Refining a nanobody against a phage P1-related protein

The starting design was a 118-residue nanobody that sat with all three CDR loops against a phage P1-related protein from Bacteroidota. Every structure here was predicted, and every effect comes from comparing computed interfaces rather than from measurement. Numbering runs sequentially along each chain, not by an antibody scheme.

Target: MLELDELEDLFDDLDIDGPTPDQLYKIYGIFLRDFDQKPLIIKGKQLTFNRNRSNHPLCKGKFQCFEHIITRESKIAGRRNFDRERSNKLHWIRPILSNVTDSRIKCFEKINDKRENQHFYWYEEKSFIVILREINSNLMLITSFSVDKYEKNKFRKWYEESNKK

Starting nanobody: EVQLVESGGGLVQAGGSLRLSCAASGSISTIFKRRWYRQAPGKQRELVASISSSGRINYVDSVKGRFTISRDNAENTLYLQMNSLKPEDTAVYYCWDRIFGDELGIYWGQGTQVTVSS

A model of the two together, with the target as the first chain:
């Protein structure tokens, strides 16, 4: 089991424009092991994910959650592009979600513009965040990504607001 | 379960050479990264050399030009060729692997002593 201080990029040669077929196979294998084959309970709620199949050229036939994890919205509406940095940290998600009581993981909730209750798990020291959506007493894995300095200020404010008494 | 077994340590005079081996066995799907670490008495464990799945190699400055990391992917074996050894290379040497087996994990060998006499 990976520890929080052991987290680093999976590949050193992952291309900005996409993985090789072998790299994609390996990333998807980790996704399936971590989220399809091993149950995870977070603060009494079961982790779930979107099990619909992707039509994205890179992820065709794979789970849509996996597509969403390894891609990012493009400037073209409705199109998602491969994101190297997100893909190289997919294996960080389960260790972070398995350590939600660790002081290195900042946890907070926020209701988004669509009135969905989102749960944020922020490994601030390593600038990485995991976002879940609360659905019917479960938590659905939505996305994860590296936090830049602009987003850092926003998430810190949300964290402080969420933890006000 | 994955096991790492080091061999090849021992006592050698300064200027000599040793070759360390680390064999990985067990349920192994992919080895993503392999490293050698060392720990001298009274010091923290330090990275010596690394090799990624793509074959990218890095060394700590103090061993560049003297040590060579290599691997045999068919036998899941990692090597460290140590030439021009110095007394300051005296340490317990450990192999470290990031392996996807039944799960993704990090594995350490038990270590092998290298002693360089002046």
């Amino acid at each position: 089991m990976l520890e929080l201080d052991e987290l680093e990029d999976l590949f050193d040669d992952l291309d900005i424009d996409g993985p090789t077929p072998d790299q994609l196979y390996k990333i998807y294998g980790i996704f399936l092991r971590d989220f399809d084959q091993k149950p995870l309970i977070i603060k009494g709620k079961q982790l779930t994910f979107n099990r619909n199949r992707s039509n994205h050229p890179l992820c065709k036939g794979k789970f849509q959650c996996f597509e969403h994890i390894i891609t990012r919205e493009s400037k073209i509406a409705g199109r998602r592009n491969f994101d190297r940095e997100r893909s190289n940290k997919l294996h960080w998600i389960r260790p972070i979600l398995s350590n939600v009581t660790d002081s290195r993981i900042k946890c907070f909730e926020k209701i988004n513009d669509k009135r969905e209750n989102q749960h944020f798990y922020w490994y601030e020291e390593k600038s990485f965040i995991v976002i879940l959506r609360e659905i019917n007493s479960n938590l659905m894995l939505i996305t994860s990504f590296s936090v830049d300095k602009y987003e850092k200020n926003k998430f810190r404010k949300w964290y402080e607001e969420s933890n006000k008494k | 379960e994955v096991q790492l077994v080091e061999s090849g340590g021992g006592l050698v005079q300064a200027g000599g050479s040793l070759r360390l081996s680390c064999a990985a066995s067990g349920s192994i799907s992919t080895i993503f990264k392999r490293r050698w670490y060392r720990q001298a008495p009274g010091k923290q464990r330090e990275l010596v050399a690394s090799i990624s799945s793509s074959g990218r190699i890095n060394y700590v400055d103090s061993v560049k030009g003297r040590f060579t990391i290599s691997r045999d992917n068919a036998e899941n074996t990692l090597y460290l060729q140590m030439n021009s050894l110095k007394p300051e290379d005296t340490a317990v040497y450990y192999c470290w692997d990031r392996i996807f087996g039944d799960e993704l994990g990090i594995y350490w060998g038990q270590g092998t002593q290298v002693t360089v006499s002046s």

In CDR1, T30 rested on the target's K26, while F32 lay against its L10, F11, K26 and I30. The nanobody's K33, R35 and R98 formed salt bridges with the target's E8, and S52, S54 and R56 in CDR2 gathered around its D12. In CDR3, F100 covered the target's G29, I30 and R33, and E103 paired with its K38. The nanobody's L104 and I106 shared the target's L2, also reaching its H91 and E6, respectively.

Each candidate carried one or more replacements in the nanobody and was compared with the reference, the best design up to that point.

The first candidate changed I to L at position 106 and ranked far worse. Isoleucine had rested against the target's L2 and E6, but with leucine the complex could not be placed reliably. The two are equal in size, so the position of the branch may matter here.

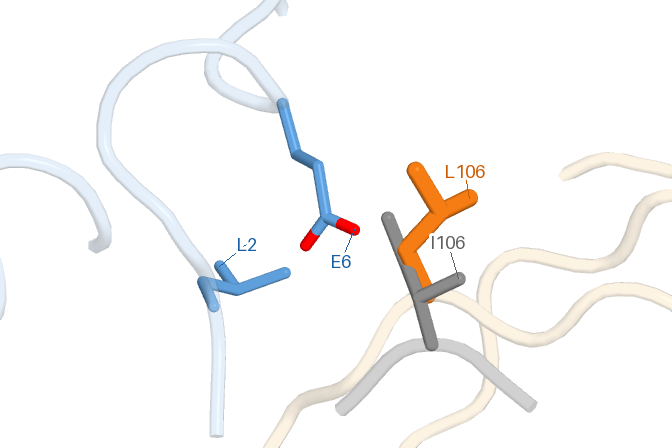
I to L at position 106 beside the target's L2 and E6, with the old side chain in gray, the new one in orange and target residues in blue. Each close-up shows one of several predicted models, with close polar atoms joined by dashes; a bond that most other predictions lack is treated as absent in the text.

With S to R at position 54, predicted binding was weaker. Serine had hydrogen-bonded to the target's D12, whereas arginine made backbone hydrogen bonds with D13. The nanobody's K33 gained contacts with target residues 9 to 11, but S52 and R56 lost their bonds to D12. A positive charge looks suited to this acidic loop, yet the long side chain apparently unsettled its neighbors.

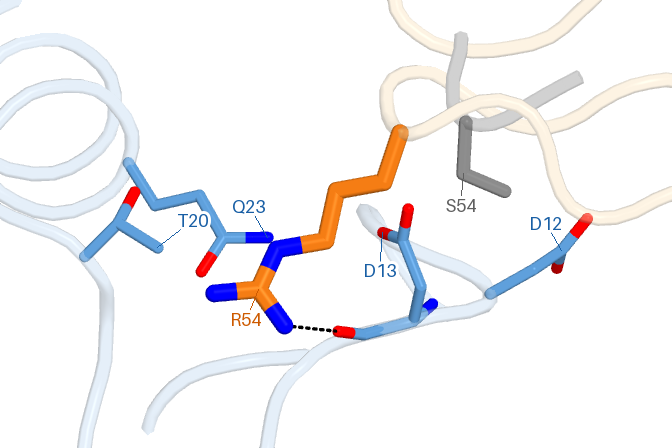
S to R at position 54, near the target's D12 and D13.

The next candidate combined T to I at position 30, F to I at 32, F to L at 100 and G to R at 105. It ranked better and became the reference. The new I30 still lay on the target's K26, I32 kept only K26, L100 kept the target's I30 and R33, and R105 only grazed M1 and L2, as glycine had. Elsewhere, the nanobody's K33 gained a salt bridge to D12, S53 bonded to K26, and S52 and S54 released D12, with S54 bonding to D13 instead. Smaller hydrophobic residues may have let the loops settle differently, but no single replacement can take the credit.

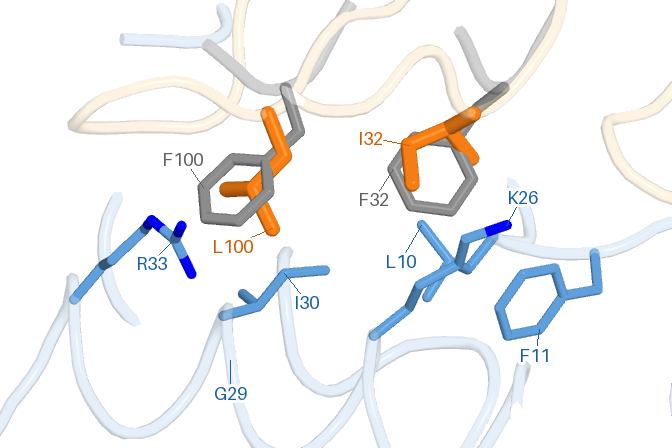
F to I at position 32 and F to L at 100, with the target's L10, F11, K26, G29, I30 and R33.

Changing R to F at position 35, G to N at 101, L to I at 104 and R to Y at 105 made predicted binding far weaker, and no dependable arrangement emerged. Phenylalanine could not reproduce R35's salt bridge to the target's E8. The backbone bond from G101 to the target's R33 and the fit of L104 against L2 and H91 were also at stake, so the cause remains open.

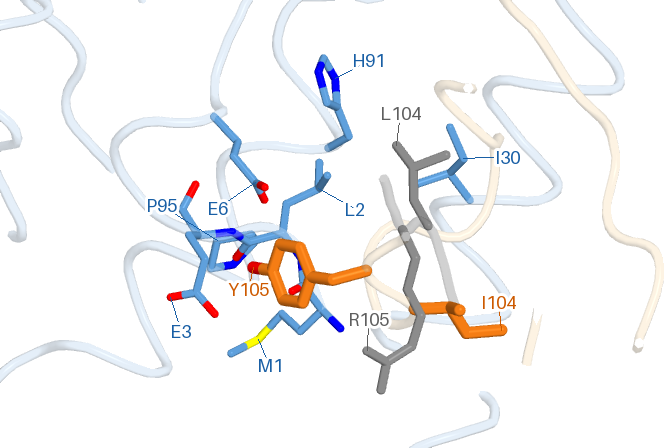
R to Y at position 105 and L to I at 104, laid onto the earlier design's pose near the target's M1, L2, I30 and H91.

A candidate with K to M at position 33, R to I at 56, G to H at 101 and I to V at 106 ranked worse. Methionine touched the target's D12 but lacked lysine's salt bridges to E8 and D12. Isoleucine leaned on D13, where arginine had bonded to the D12 backbone. H101 and V106 preserved the earlier contacts, so the loss of positive charge beside the acidic loop is a plausible explanation, though it was not isolated.

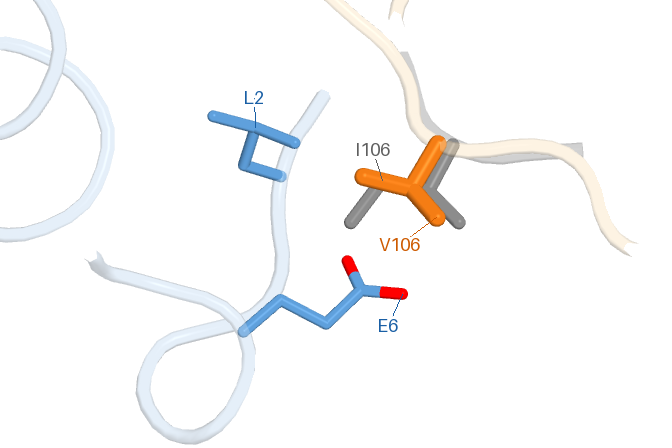
I to V at position 106, beside the target's L2 and E6.

Next came S to T at position 52, R to H at 56, L to F at 100 and R to S at 105, which together ranked far worse. The model found no convincing placement. S52 and R105 had been marginal contacts, while R56 had bonded to the target's D12 backbone and L100 had lain on its I30 and R33, making those two the more natural suspects.

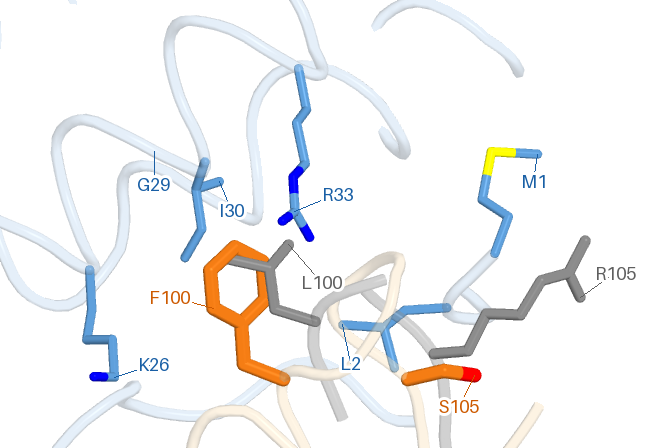
L to F at position 100 and R to S at 105, with the target's M1, L2, K26, G29, I30 and R33.

On its own, L to I at position 100 gave far weaker predicted binding. Leucine had fitted against the target's I30 and R33, but isoleucine left the docking uncertain. Branching nearer the backbone may be awkward against this helix.

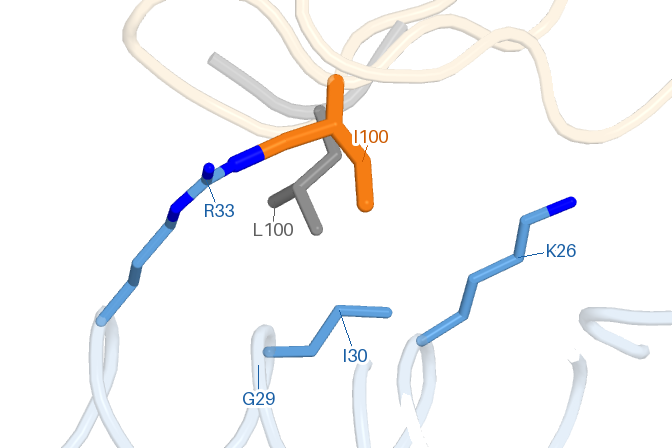
L to I at position 100, facing the target's K26, G29, I30 and R33.

The combination of S to N at position 52, R to E at 56, L to F at 104 and R to K at 105 ranked far worse, with no trustworthy complex. Glutamate put a negative charge where arginine had met the target's D12, and phenylalanine added bulk where leucine had met L2 and H91. Either could have been responsible, as could the two peripheral replacements.

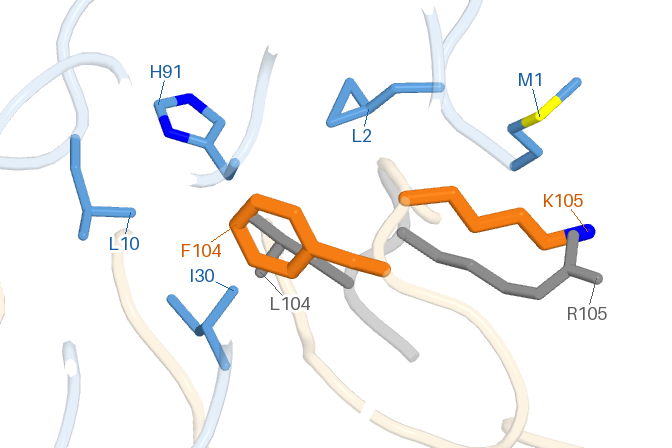
L to F at position 104 and R to K at 105, near the target's M1, L2, L10, I30 and H91.

Predicted binding fell steeply with S to D at position 29, K to N at 33, R to K at 35 and S to Y at 52. The nanobody's position became unresolved. Both serines had been at the fringe, but K33 had paired with the target's E8 and D12, and R35 with E8. Asparagine has no charge and lysine bonds differently from arginine, so disruption of those salt bridges is one possible cause.

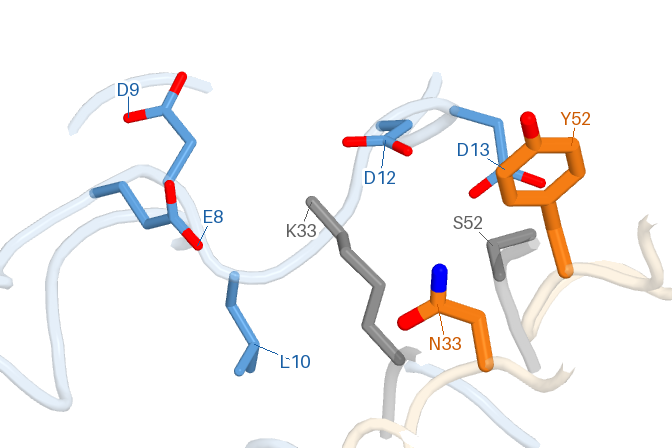
K to N at position 33 and S to Y at 52, along the target's E8, D9, L10, D12 and D13.

Replacing I with D at position 31 left the ranking about level, and the reference stayed. Isoleucine had only brushed the target's K26, whereas the new residue made a backbone hydrogen bond to it. The nanobody's I32 gained contact with the target's F11 while R98 lost its hold on L10, so gains and losses may have cancelled.

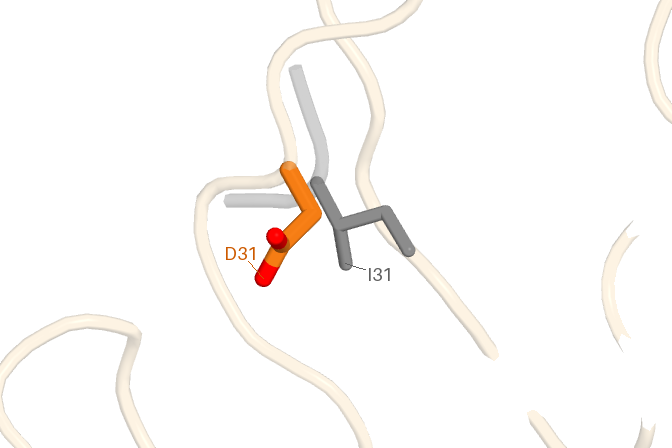
I to D at position 31, with no target residue close enough to be drawn.

The candidate with R to Q at position 34 ranked better and was carried forward. Neither residue touched the target consistently, so the contacts do not explain the gain.

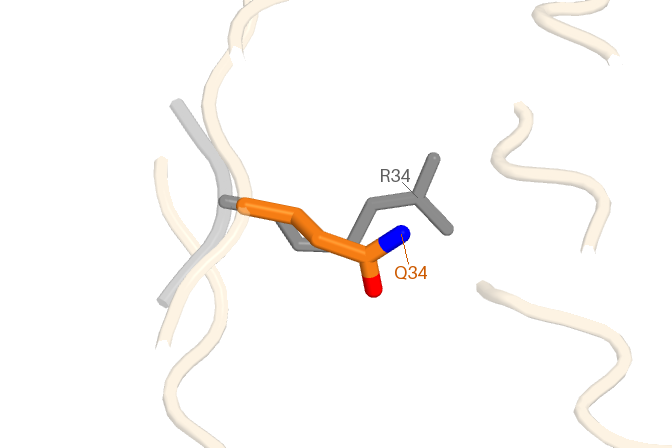
R to Q at position 34, with no target residue near enough to appear.

With L to Q at position 100, predicted binding was far weaker. Leucine's contact with the target's I30 and R33 gave way to an ill-defined complex. A polar amide probably makes a poor partner for that isoleucine and the hydrocarbon stem of the arginine.

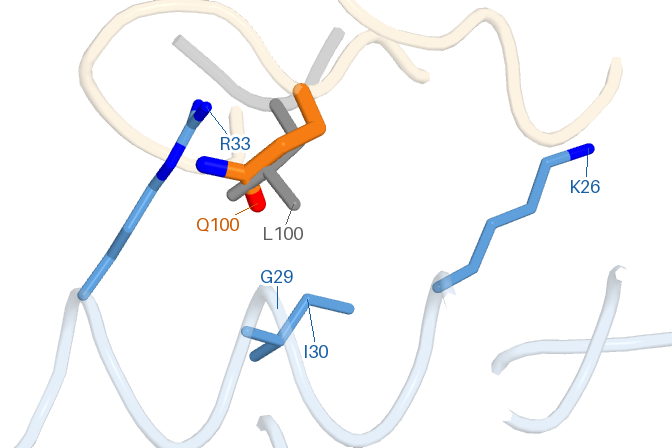
L to Q at position 100, facing the target's K26, G29, I30 and R33.

Changing L to F at position 100 ranked far worse, and the nanobody could no longer be placed with confidence. Phenylalanine had covered the target's G29, I30 and R33 in the starting design, so the site can hold a ring. The intervening replacements presumably produced a fit that depended on leucine.

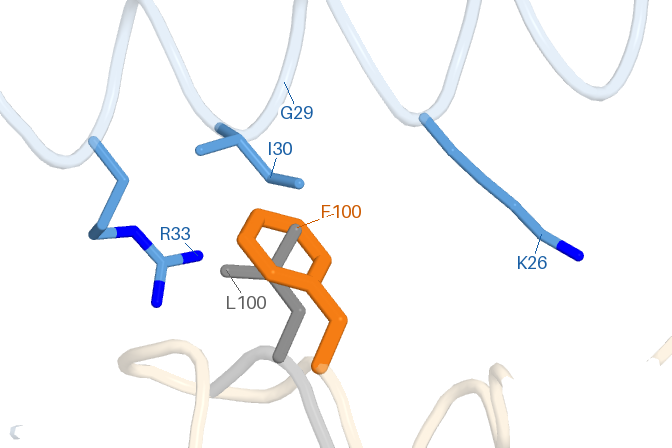
L to F at position 100, beside the target's K26, G29, I30 and R33.

For R to L at position 98, predicted binding was stronger, and this candidate became the reference. Arginine had lain against the target's L10 and bonded to its backbone, while leucine only skimmed L2 and L10. However, the nanobody's K33 gained hydrogen bonds to the backbone of D9 and L10, and I32 reached the target's F11, although S53 lost its bond to K26. Removing a long, charged side chain may have let CDR1 sit closer.

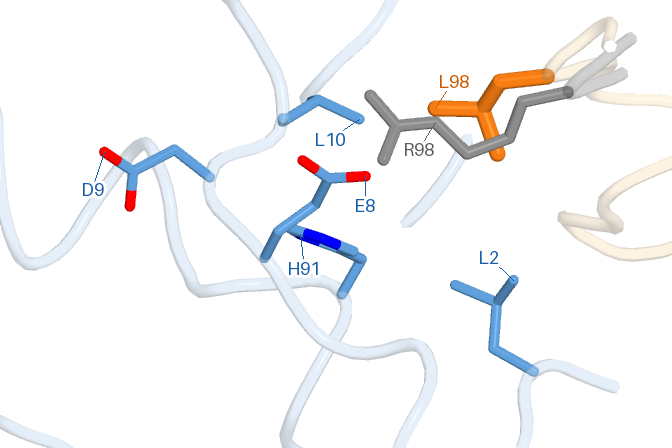
R to L at position 98, near the target's L2, E8, D9, L10 and H91.

A lone replacement of I with V at position 106 ranked about the same and was not kept. Valine maintained the contacts with the target's L2 and E6. Unlike leucine, it shares isoleucine's branch next to the backbone, which may be what this spot needs.

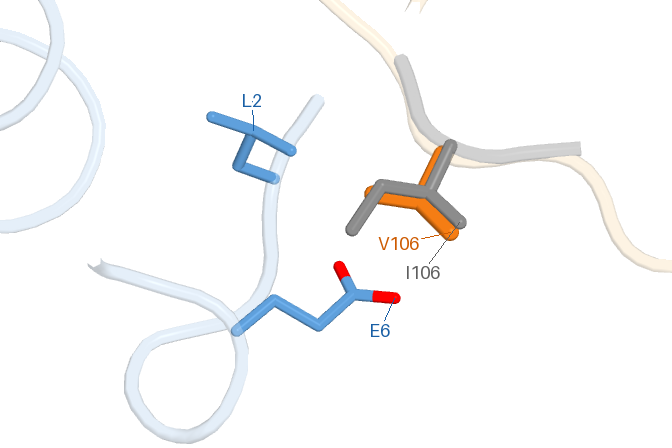
I to V at position 106, with the target's L2 and E6.

Exchanging S for T at position 52 made little difference to predicted binding, so serine stayed. Threonine retained the hydrogen bond to the target's D13 and added some surface contact, while the nanobody's S53 regained its bond to K26. Either small hydroxyl side chain seemed adequate.

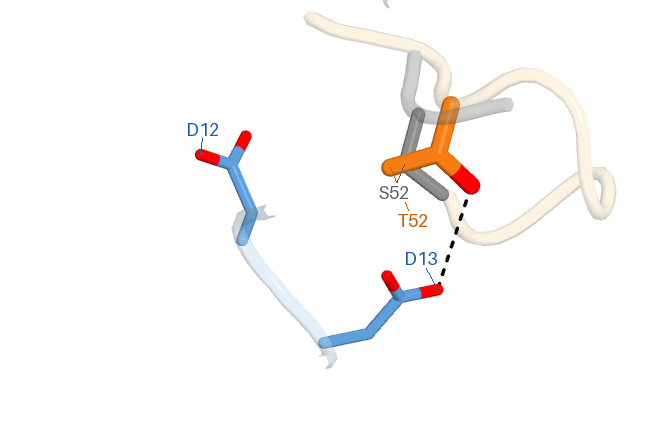
S to T at position 52, beside the target's D12 and D13.

The candidate with G to L at position 101 ranked roughly even with the reference and was set aside. The backbone hydrogen bond to the target's R33 survived, as it had with histidine, suggesting that the side chain mattered little. The nanobody's S53 bonded to the target's K26, while K33 lost its bond to the L10 backbone.

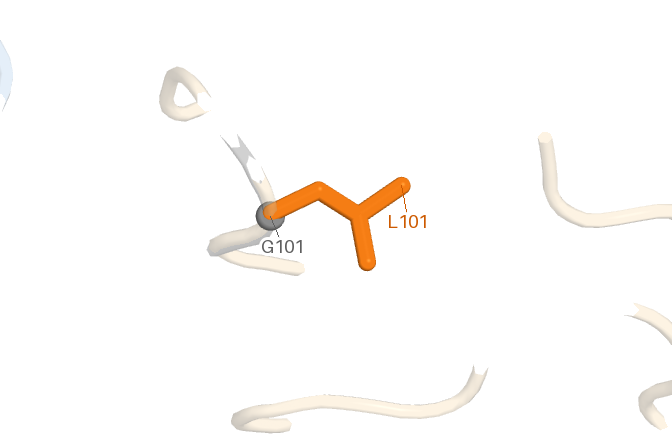
G to L at position 101, with no target residue close enough to be shown.

The best design overall was the reference established by R to L at position 98. It also carried I at positions 30 and 32, Q at 34, L at 100 and R at 105. It ranked far better than the starting design, and its interface was predicted with confidence.

Final nanobody: EVQLVESGGGLVQAGGSLRLSCAASGSISIIIKQRWYRQAPGKQRELVASISSSGRINYVDSVKGRFTISRDNAENTLYLQMNSLKPEDTAVYYCWDLILGDELRIYWGQGTQVTVSS

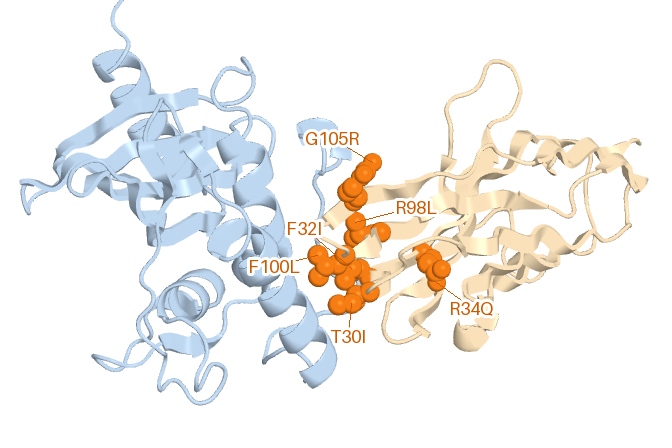
The whole final complex, with the target in pale blue, the nanobody in pale orange and side chains that differ from the start as orange spheres.

For this target, the predictions favored positive charge facing the acidic loop, with the nanobody's K33 pairing with E8 and D12, and R35 with E8. Small hydroxyl side chains at positions 52 and 54 suited the target's D13, and E103 complemented its K38. The hydrophobic contacts came from isoleucines at 30 and 32 around the target's K26, leucine at 100 on its G29, I30 and R33, and leucine at 104 with isoleucine or valine at 106 around its L2. Glutamine at 34 and leucine at 98 were preferred to arginine, while positions 31 and 101 tolerated the single replacements tried.

The predictions argued against leucine at 106, arginine at 54, and isoleucine, glutamine or phenylalanine at 100 once the surrounding residues had changed. Replacing the nanobody's K33, R35, R56 or L104 also looked risky, though these were only changed alongside other residues.